Designing a small binder for 2'-deoxynucleoside 5'-phosphate N-hydrolase 1

The target is 2'-deoxynucleoside 5'-phosphate N-hydrolase 1 from a Patescibacteria bacterium, or possibly one domain of it. The site is a mostly helical surface bordered by loops, and the binder is a helical miniprotein of 89 residues.

Target sequence: MKIFVTHSSDIDVKTDLYDPIRNSDFNAQHEIKLPQEFGKETITKEMIQSQDLIIAESSMPSTGSGIELGWADMYGVPIVNIYKKGSKSSSSMRYVTDVHIEYIDTEDMITKLRDYINNHIIM

Starting binder: SVEERLRELLDAALTDGAAAQAVAIMWARAVGDPAYEFTEEEARRVDSFLDFIDRRRRFGEGSDADFERAYAEVRPILVRAYAQWEAER

Here is the predicted structure of the unmutated complex.
């Protein structure tokens, strides 16, 4: 699957999001786009439209991720919301998805992402 | 009214990142939908307004009077987009 990961652009997510995904056992089985992995990149609505799944990390909501989510919703690209327990989860996520996954730490996040992806590969 | 609910969301967006995200979701969905044509000029005006909202929220830039003037420039555009988005939900 082609998977795009959205998050706040104002946070260094390398340790807590990118590295765990790249080290996961599902990383090599999918084309996972991590938009800030190799520096700033302009994200277009055509890029979002081409994805099979959006993983939205919403522990710190932002206007930039909101644009990408609005495009995904318009194009009918499935969105899964993930957020850390204790964060102020964005209530706006209910406008774009019914799938909301709370995680307690990085290991739990990867476990829950793997389980979700494996159960929805044959959609 | 539709505009009253939009104004409440915009007021919240000046201090709350989740509300600001909701505004961005609403607009991105409207401008991405081929059934609802917005002109390039309308899109530029709303993009400028969203940037103003974001800078006001993050950095305190501008005044309440500046906000009202900026909103007046995009009011019919945003009311139309918000009404459509709200009706779909």
């Amino acid at each position: 699957m082609k998977i795009f990961v959205t998050h706040s652009s104002d946070i260094d997510v390398k340790t807590d999001l990118y590295d765990p995904i790249r080290n996961s056992d599902f990383n090599a089985q999918h084309e996972i786009k991590l938009p800030q992995e190799f520096g700033k990149e302009t994200i277009t609505k055509e890029m979002i439209q081409s994805q099979d799944l959006i993983i939205a990390e919403s522990s710190m909501p932002s206007t930039g991720s909101g644009i990408e989510l609005g495009w995904a919703d318009m194009y009918g690209v499935p969105i899964v919301n993930i957020y850390k327990k204790g964060s102020k989860s964005s209530s706006s996520m209910r406008y774009v998805t019914d799938v909301h996954i709370e995680y307690i730490d990085t290991e739990d996040m990867i476990t829950k992402l793997r389980d979700y992806i494996n159960n929805h590969i044959i959609m | 009214s539709v505009e009253e609910r939009l104004r409440e969301l915009l007021d919240a967006a000046l201090t709350d990142g989740a509300a600001a995200q909701a505004v961005a979701i609403m607009w991105a969905r409207a401008v991405g939908d081929p059934a609802y044509e917005f002109t390039e000029e309308e899109a530029r005006r709303v993009d400028s307004f969203l940037d103003f909202i974001d800078r006001r929220r993050r950095f305190g830039e501008g005044s309440d009077a500046d906000f009202e003037r900026a909103y007046a420039e995009v009011r019919p555009i945003l009311v139309r987009a918000y009404a459509q988005w709200e009706a779909e939900r």

Every structure and outcome here is computed, so effects on binding are informed guesses rather than measurements.

1. What happens with leucine in place of the binder's Ala18 and arginine in place of Ile25? The design ranks worse than the start, which remains the running best. Both positions lie in helix 2, where Ala18 touches the target's Ser90 and Ile25 rests against its Gly66, Leu69, Gly70 and Val96. The variant cannot be placed reliably. A long, charged arginine plausibly suits that nonpolar patch poorly, though the leucine may share the blame.

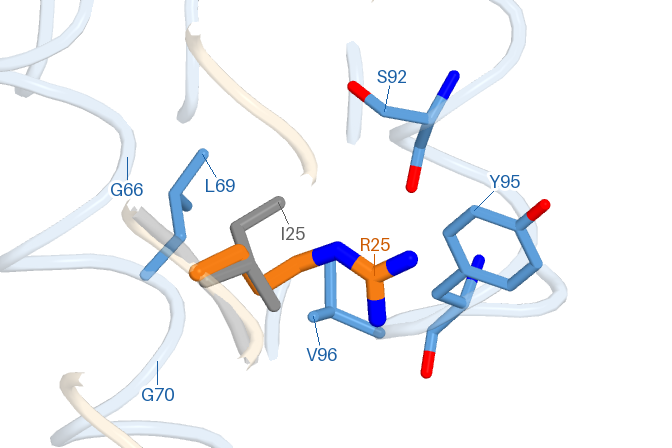
Arginine in place of Ile25, laid onto the earlier pose near the target's Gly66, Leu69, Gly70 and Val96, with the old side chain gray, the new one orange and target residues blue. These views use one predicted model apiece and draw its polar contacts as dashes; only those that persist from model to model count as bonds in the text.

2. How does the binder fare with threonine in place of Gln21 and tyrosine in place of Asp33? It ranks worse, and both are dropped. Gln21, in helix 2, hydrogen-bonds to the target's Ser65, Ser90 and Ser92, while Asp33, in a loop, touches its Met74. Threonine may be too short to reach those serines, but with no trustworthy pose the cause stays open.

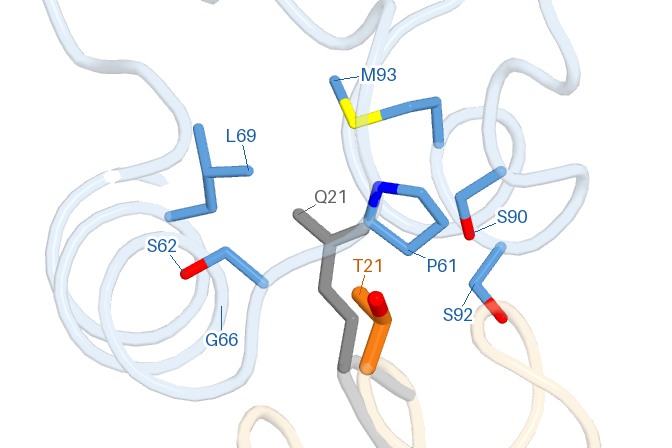
Threonine in place of Gln21, near the target's Pro61, Ser62, Ser90 and Ser92.

3. What does glycine in place of the binder's Ala28 do? Predicted affinity rises sharply, making this the running best. The alanine, in helix 2, sits against the target's Ile67, Gly70 and Trp71, whereas the glycine's backbone hydrogen-bonds to Trp71. The binder's Trp27 takes over from Ala24 in touching the target's Ile67, and its Val31 reaches the target's Lys45 and Trp71. Glycine usually costs a helix stability, but here losing a methyl group seems to let the helices settle closer.

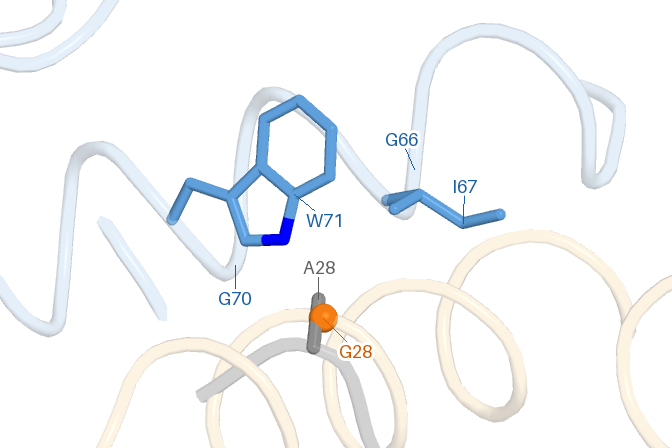
Glycine in place of Ala28, facing the target's Gly66, Ile67, Gly70 and Trp71.

4. What comes of glutamate in place of Asp54 and lysine in place of Arg58, both in the binder's helix 3? The ranking holds about level, and the running best stays. Glu54 still hydrogen-bonds to the backbone of the target's Thr63, though no longer to its side chain, and Lys58 keeps the salt bridge to the target's Asp10. Preserving both charges apparently preserves most of what these positions offer.

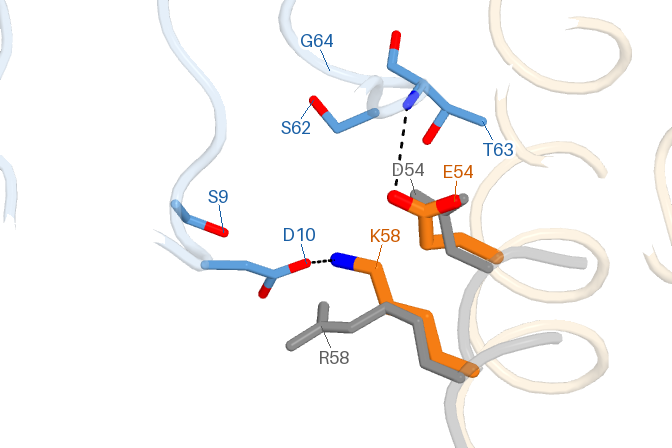
Glutamate in place of Asp54 and lysine in place of Arg58, near the target's Asp10 and Thr63.

5. And glutamate in place of Asp54 with phenylalanine in place of Arg89, the binder's last residue? Predicted affinity is essentially unchanged, so neither is kept. This time Glu54 retains the hydrogen bond to the side chain of the target's Thr63 and loses the one to its backbone. Phe89 leans on the target's Tyr95 as the arginine does, so little changes at the interface.

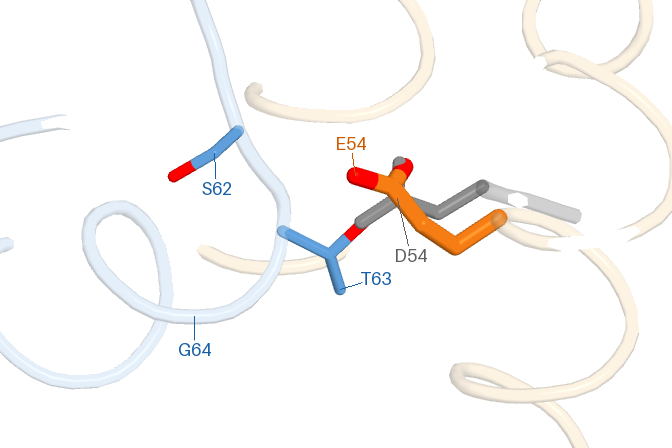
Glutamate in place of Asp54, beside the target's Ser62, Thr63 and Gly64.

6. What is the effect of methionine in place of the binder's Gly28? The design ranks far worse, and glycine stays. Gly28 lies close enough to hydrogen-bond through its backbone to the target's Trp71, while the variant has no dependable pose. Since even alanine does less well here, the likely explanation is a lack of room for a side chain.

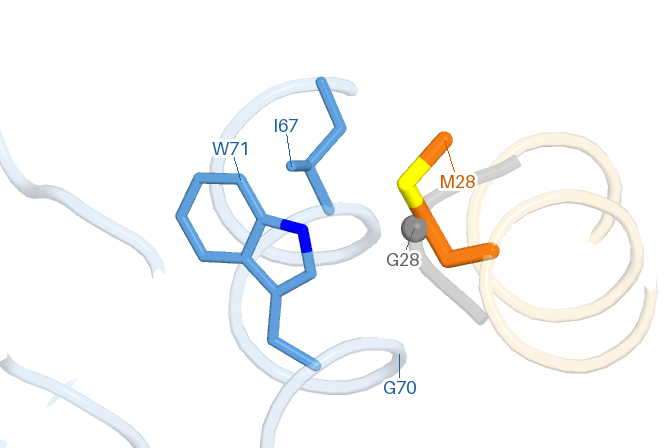
Methionine in place of Gly28, by the target's Ile67, Gly70 and Trp71.

7. Where do aspartate in place of Val31 and leucine in place of Asp54 leave the binder? It ranks about the same, and the pair is set aside. Asp31, late in helix 2, keeps the backbone hydrogen bond to the target's Lys45, adds a salt bridge to it and hydrogen-bonds to the target's Trp71. Leu54 cannot make the aspartate's hydrogen bonds to the target's Thr63 and has no lasting contact. A gain and a loss may cancel, or both may be small.

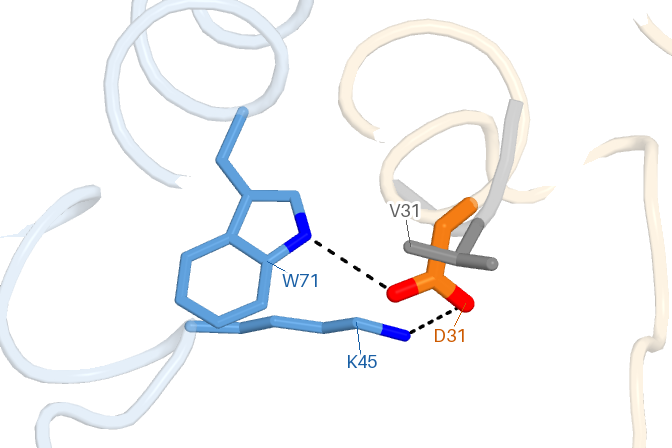
Aspartate in place of Val31, next to the target's Lys45 and Trp71.

8. What follows from serine in place of the binder's Gln21 and asparagine in place of Arg58? Predicted affinity falls, and the running best stands. Ser21 still hydrogen-bonds to the target's Ser92 but loses hold of its Pro61, Ser65 and Ser90. Neutral Asn58 only grazes the target's Asp10, giving up the salt bridge. Each shorter side chain sheds polar contacts, so either could account for the decline.

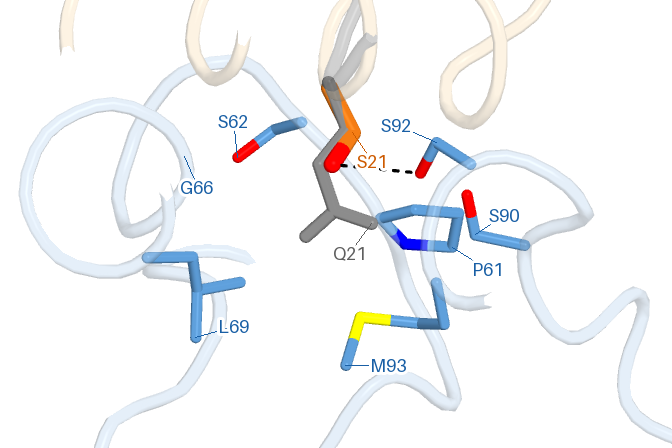
Serine in place of Gln21, near the target's Pro61, Ser90 and Ser92.

9. How does leucine in place of the binder's Asp33 do on its own? It ranks worse and is discarded. Either residue touches the target's Met74 from the loop after helix 2, so that contact does not explain the result. Elsewhere, the binder's Val31 slips off the target's Trp71, and its Asp54 loses the hydrogen bond to the backbone of the target's Thr63. Aspartate may help shape the loop.

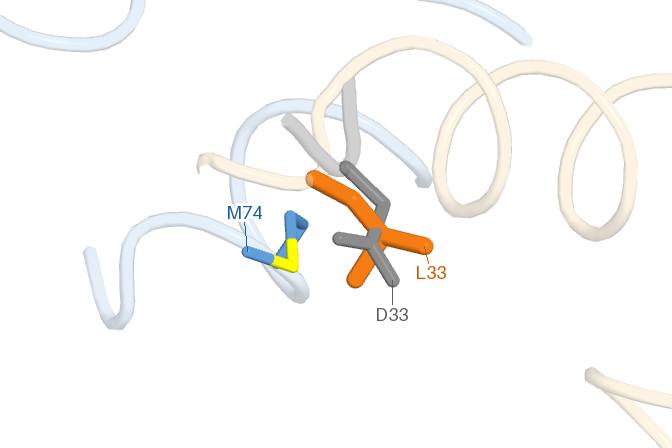
Leucine in place of Asp33, beside the target's Met74.

10. What about histidine in place of Ala24 and leucine in place of Gly28? Predicted affinity falls steeply, and neither is kept. These binder positions lie a turn apart, Ala24 against the target's Thr63 and Gly66, and Gly28 against its Trp71. The variant's placement is uncertain, but added bulk probably holds the helices apart. Given the methionine result, Leu28 alone could be enough.

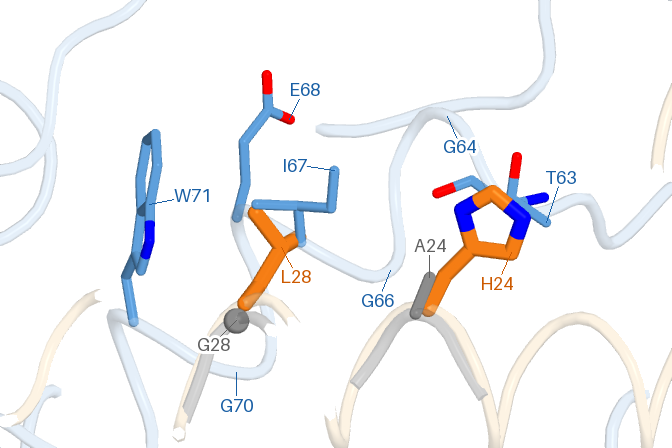
Histidine in place of Ala24 and leucine in place of Gly28, laid onto the earlier pose near the target's Thr63, Gly66, Ile67, Gly70 and Trp71.

11. What do aspartate in place of Ala18 and leucine in place of Ala22 bring to the binder's helix 2? The design ranks better and becomes the running best. Where Ala18 merely touches the target's Ser90, Asp18 hydrogen-bonds to Ser90, Ser91 and Ser92, whose hydroxyls and backbone amides suit a carboxylate. Leu22 keeps the alanine's contact with the target's Tyr95 and extends to Ser92. Either or both could be responsible.

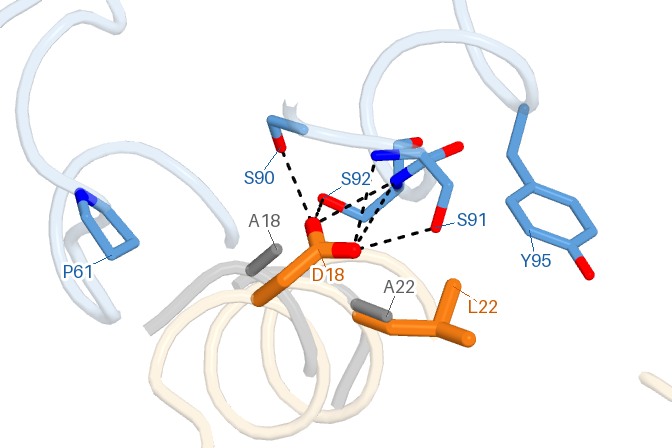
Aspartate in place of Ala18 and leucine in place of Ala22, near the target's Ser90, Ser91, Ser92 and Tyr95.

12. What results from serine in place of the binder's Leu50 and phenylalanine in place of Trp85? The pair ranks far worse and goes no further. Leu50, in helix 3, meets the target's Ile67, a nonpolar contact that small, polar Ser50 cannot sustain. Phe85, in helix 4, still touches the target's Tyr95. Losing the leucine is the more visible change, but both replacements shrink hydrophobic residues and might also loosen the binder's fold.

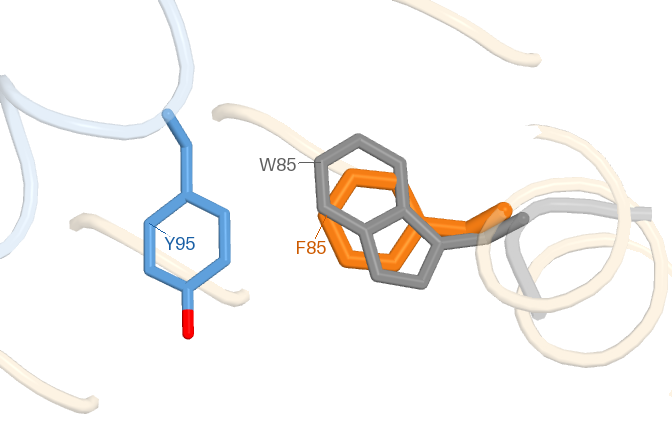
Phenylalanine in place of Trp85, against the target's Tyr95.

13. How do aspartate in place of Gln21 and histidine in place of Leu50 turn out? Predicted affinity falls a long way, leaving the running best intact. The binder's Asp21 hydrogen-bonds to the target's Ser90 and the backbone of Ser62 and Thr63, but no longer reaches Ser92, from which the binder's Asp18 and Leu22 also come away. His50 scarcely meets the target's Ile67. Both losses may matter, and neighboring aspartates at 18 and 21 might repel each other.

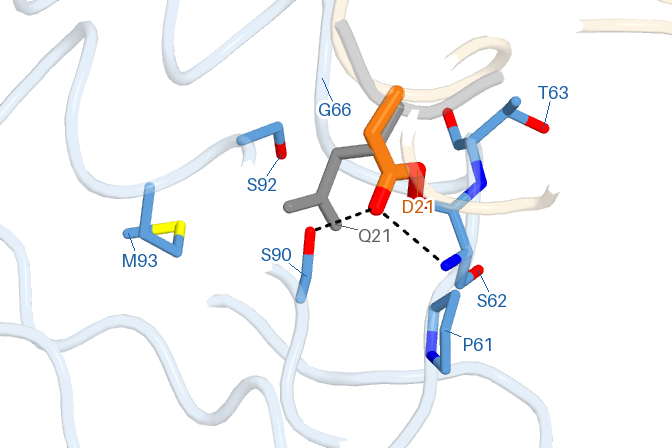
Aspartate in place of Gln21, among the target's Ser62, Thr63, Ser90 and Ser92.

14. What happens with aspartate in place of the binder's Val31 and alanine in place of Gly32? Predicted affinity rises, and both enter the running best. Asp31 again forms a salt bridge with the target's Lys45 and a hydrogen bond with its Trp71. At the end of helix 2, Gly32 hardly reaches the target, whereas Ala32 nestles against the target's Trp71, Met74 and Tyr75. The methyl group seems to fill a small hydrophobic gap, though neither replacement is tried alone.

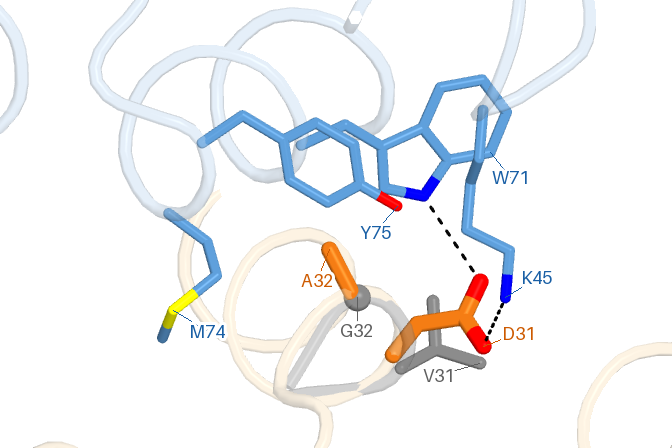
Aspartate in place of Val31 and alanine in place of Gly32, near the target's Lys45, Trp71, Met74 and Tyr75.

15. How does the binder respond to asparagine in place of Ala24 and leucine in place of Gly28? It ranks far worse, and both are rejected. In the running best, Ala24 touches the target's Thr63 and Gly66, while Gly28 only brushes its Ile67, Gly70 and Trp71. No reliable pose emerges for the variant. Crowding at 28 is again a sufficient explanation, so little can be concluded about position 24.

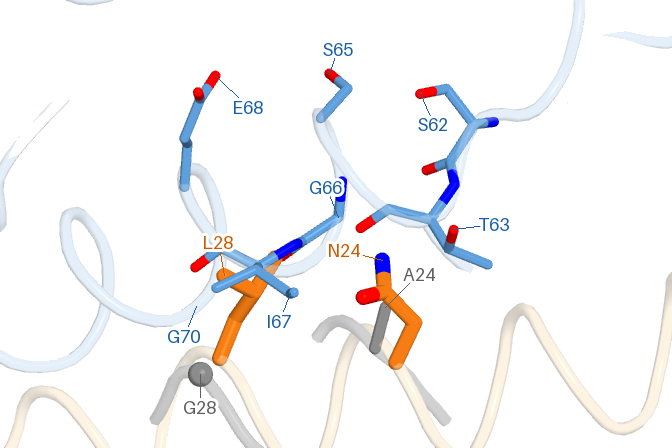
Asparagine in place of Ala24 and leucine in place of Gly28, laid onto the earlier pose near the target's Thr63, Gly66, Ile67 and Gly70.

16. What is the effect of serine in place of the binder's Asp18 and glutamate in place of Asp47? The ranking hardly moves, and the running best stays. Ser18 still hydrogen-bonds along the target's Ser90 to Ser92, suggesting that a hydroxyl can stand in for the carboxylate. In helix 3, either acid at 47 only skims the target's Ile67.

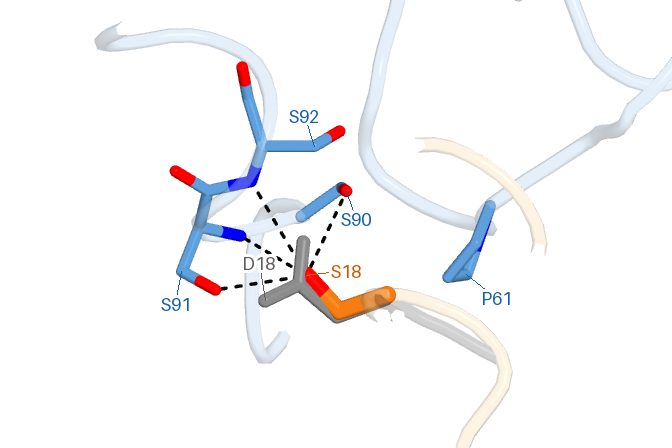
Serine in place of Asp18, by the target's Ser90, Ser91 and Ser92.

17. And serine in place of Asp18 with histidine in place of Asp31? Predicted affinity stays about the same, and neither is adopted. The binder's Ser18 hydrogen-bonds to the target's Ser90 and the backbone of Ser91. His31 loses the salt bridge but keeps the hydrogen bonds to the target's Lys45 and Trp71. Negative charge therefore looks dispensable at both positions.

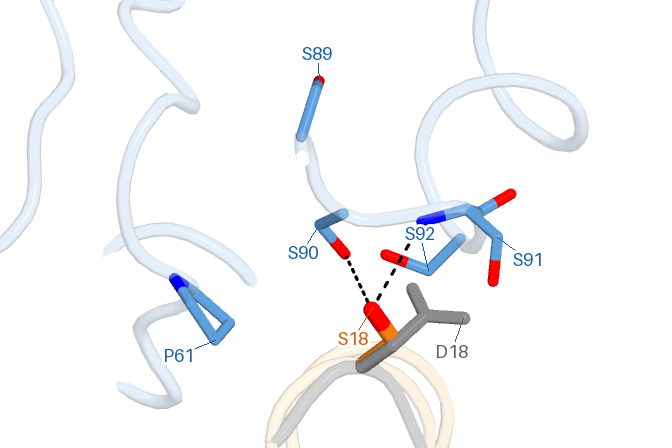
Serine in place of Asp18, near the target's Pro61, Ser90, Ser91 and Ser92.

The best design overall comes from trial 14 and carries Asp18, Leu22, Gly28, Asp31 and Ala32. It ranks far better than the start, and its interface is predicted with confidence.

Final binder: SVEERLRELLDAALTDGDAAQLVAIMWGRADADPAYEFTEEEARRVDSFLDFIDRRRRFGEGSDADFERAYAEVRPILVRAYAQWEAER

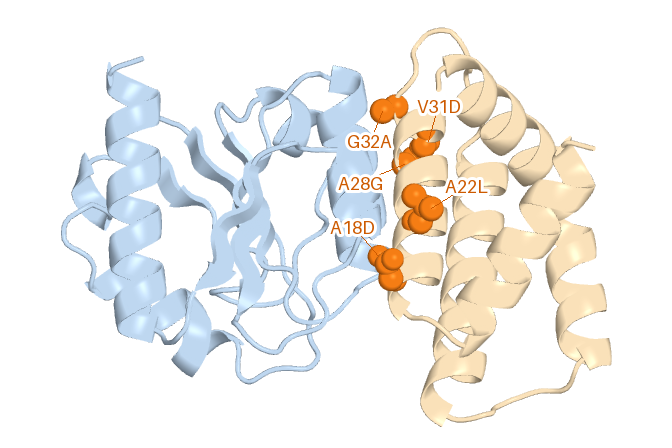
The whole final complex, with the target pale blue, the binder pale orange and the side chains that differ from the start as orange spheres.

The predictions favor a binder whose helix 2 lies close along the target, with glycine at 28 the clearest preference. Around it, the best design has small Ala24 over the target's Thr63 and Gly66, and Ala32 against its Trp71, Met74 and Tyr75. Hydrophobic binder residues supply further contact: Ile25 with the target's Val96, Trp27 and Leu50 with its Ile67, and Leu22 and Trp85 with its Tyr95.

At the polar edges, the predictions favor glutamine at binder position 21 and aspartate or serine at 18 for the target's Ser90 to Ser92, and aspartate or histidine at 31 for its Lys45 and Trp71. The binder's Arg29 pairs with the target's Asp73, arginine or lysine at 58 with its Asp10, and an acid at 54 with its Thr63, though position 54 seems tolerant.

Above all, the predictions disfavor a side chain at binder position 28, and they also count against leucine at 33. Shorter residues at 21, polar ones at 50 and arginine at 25 look worth avoiding too, although each is seen only alongside another replacement.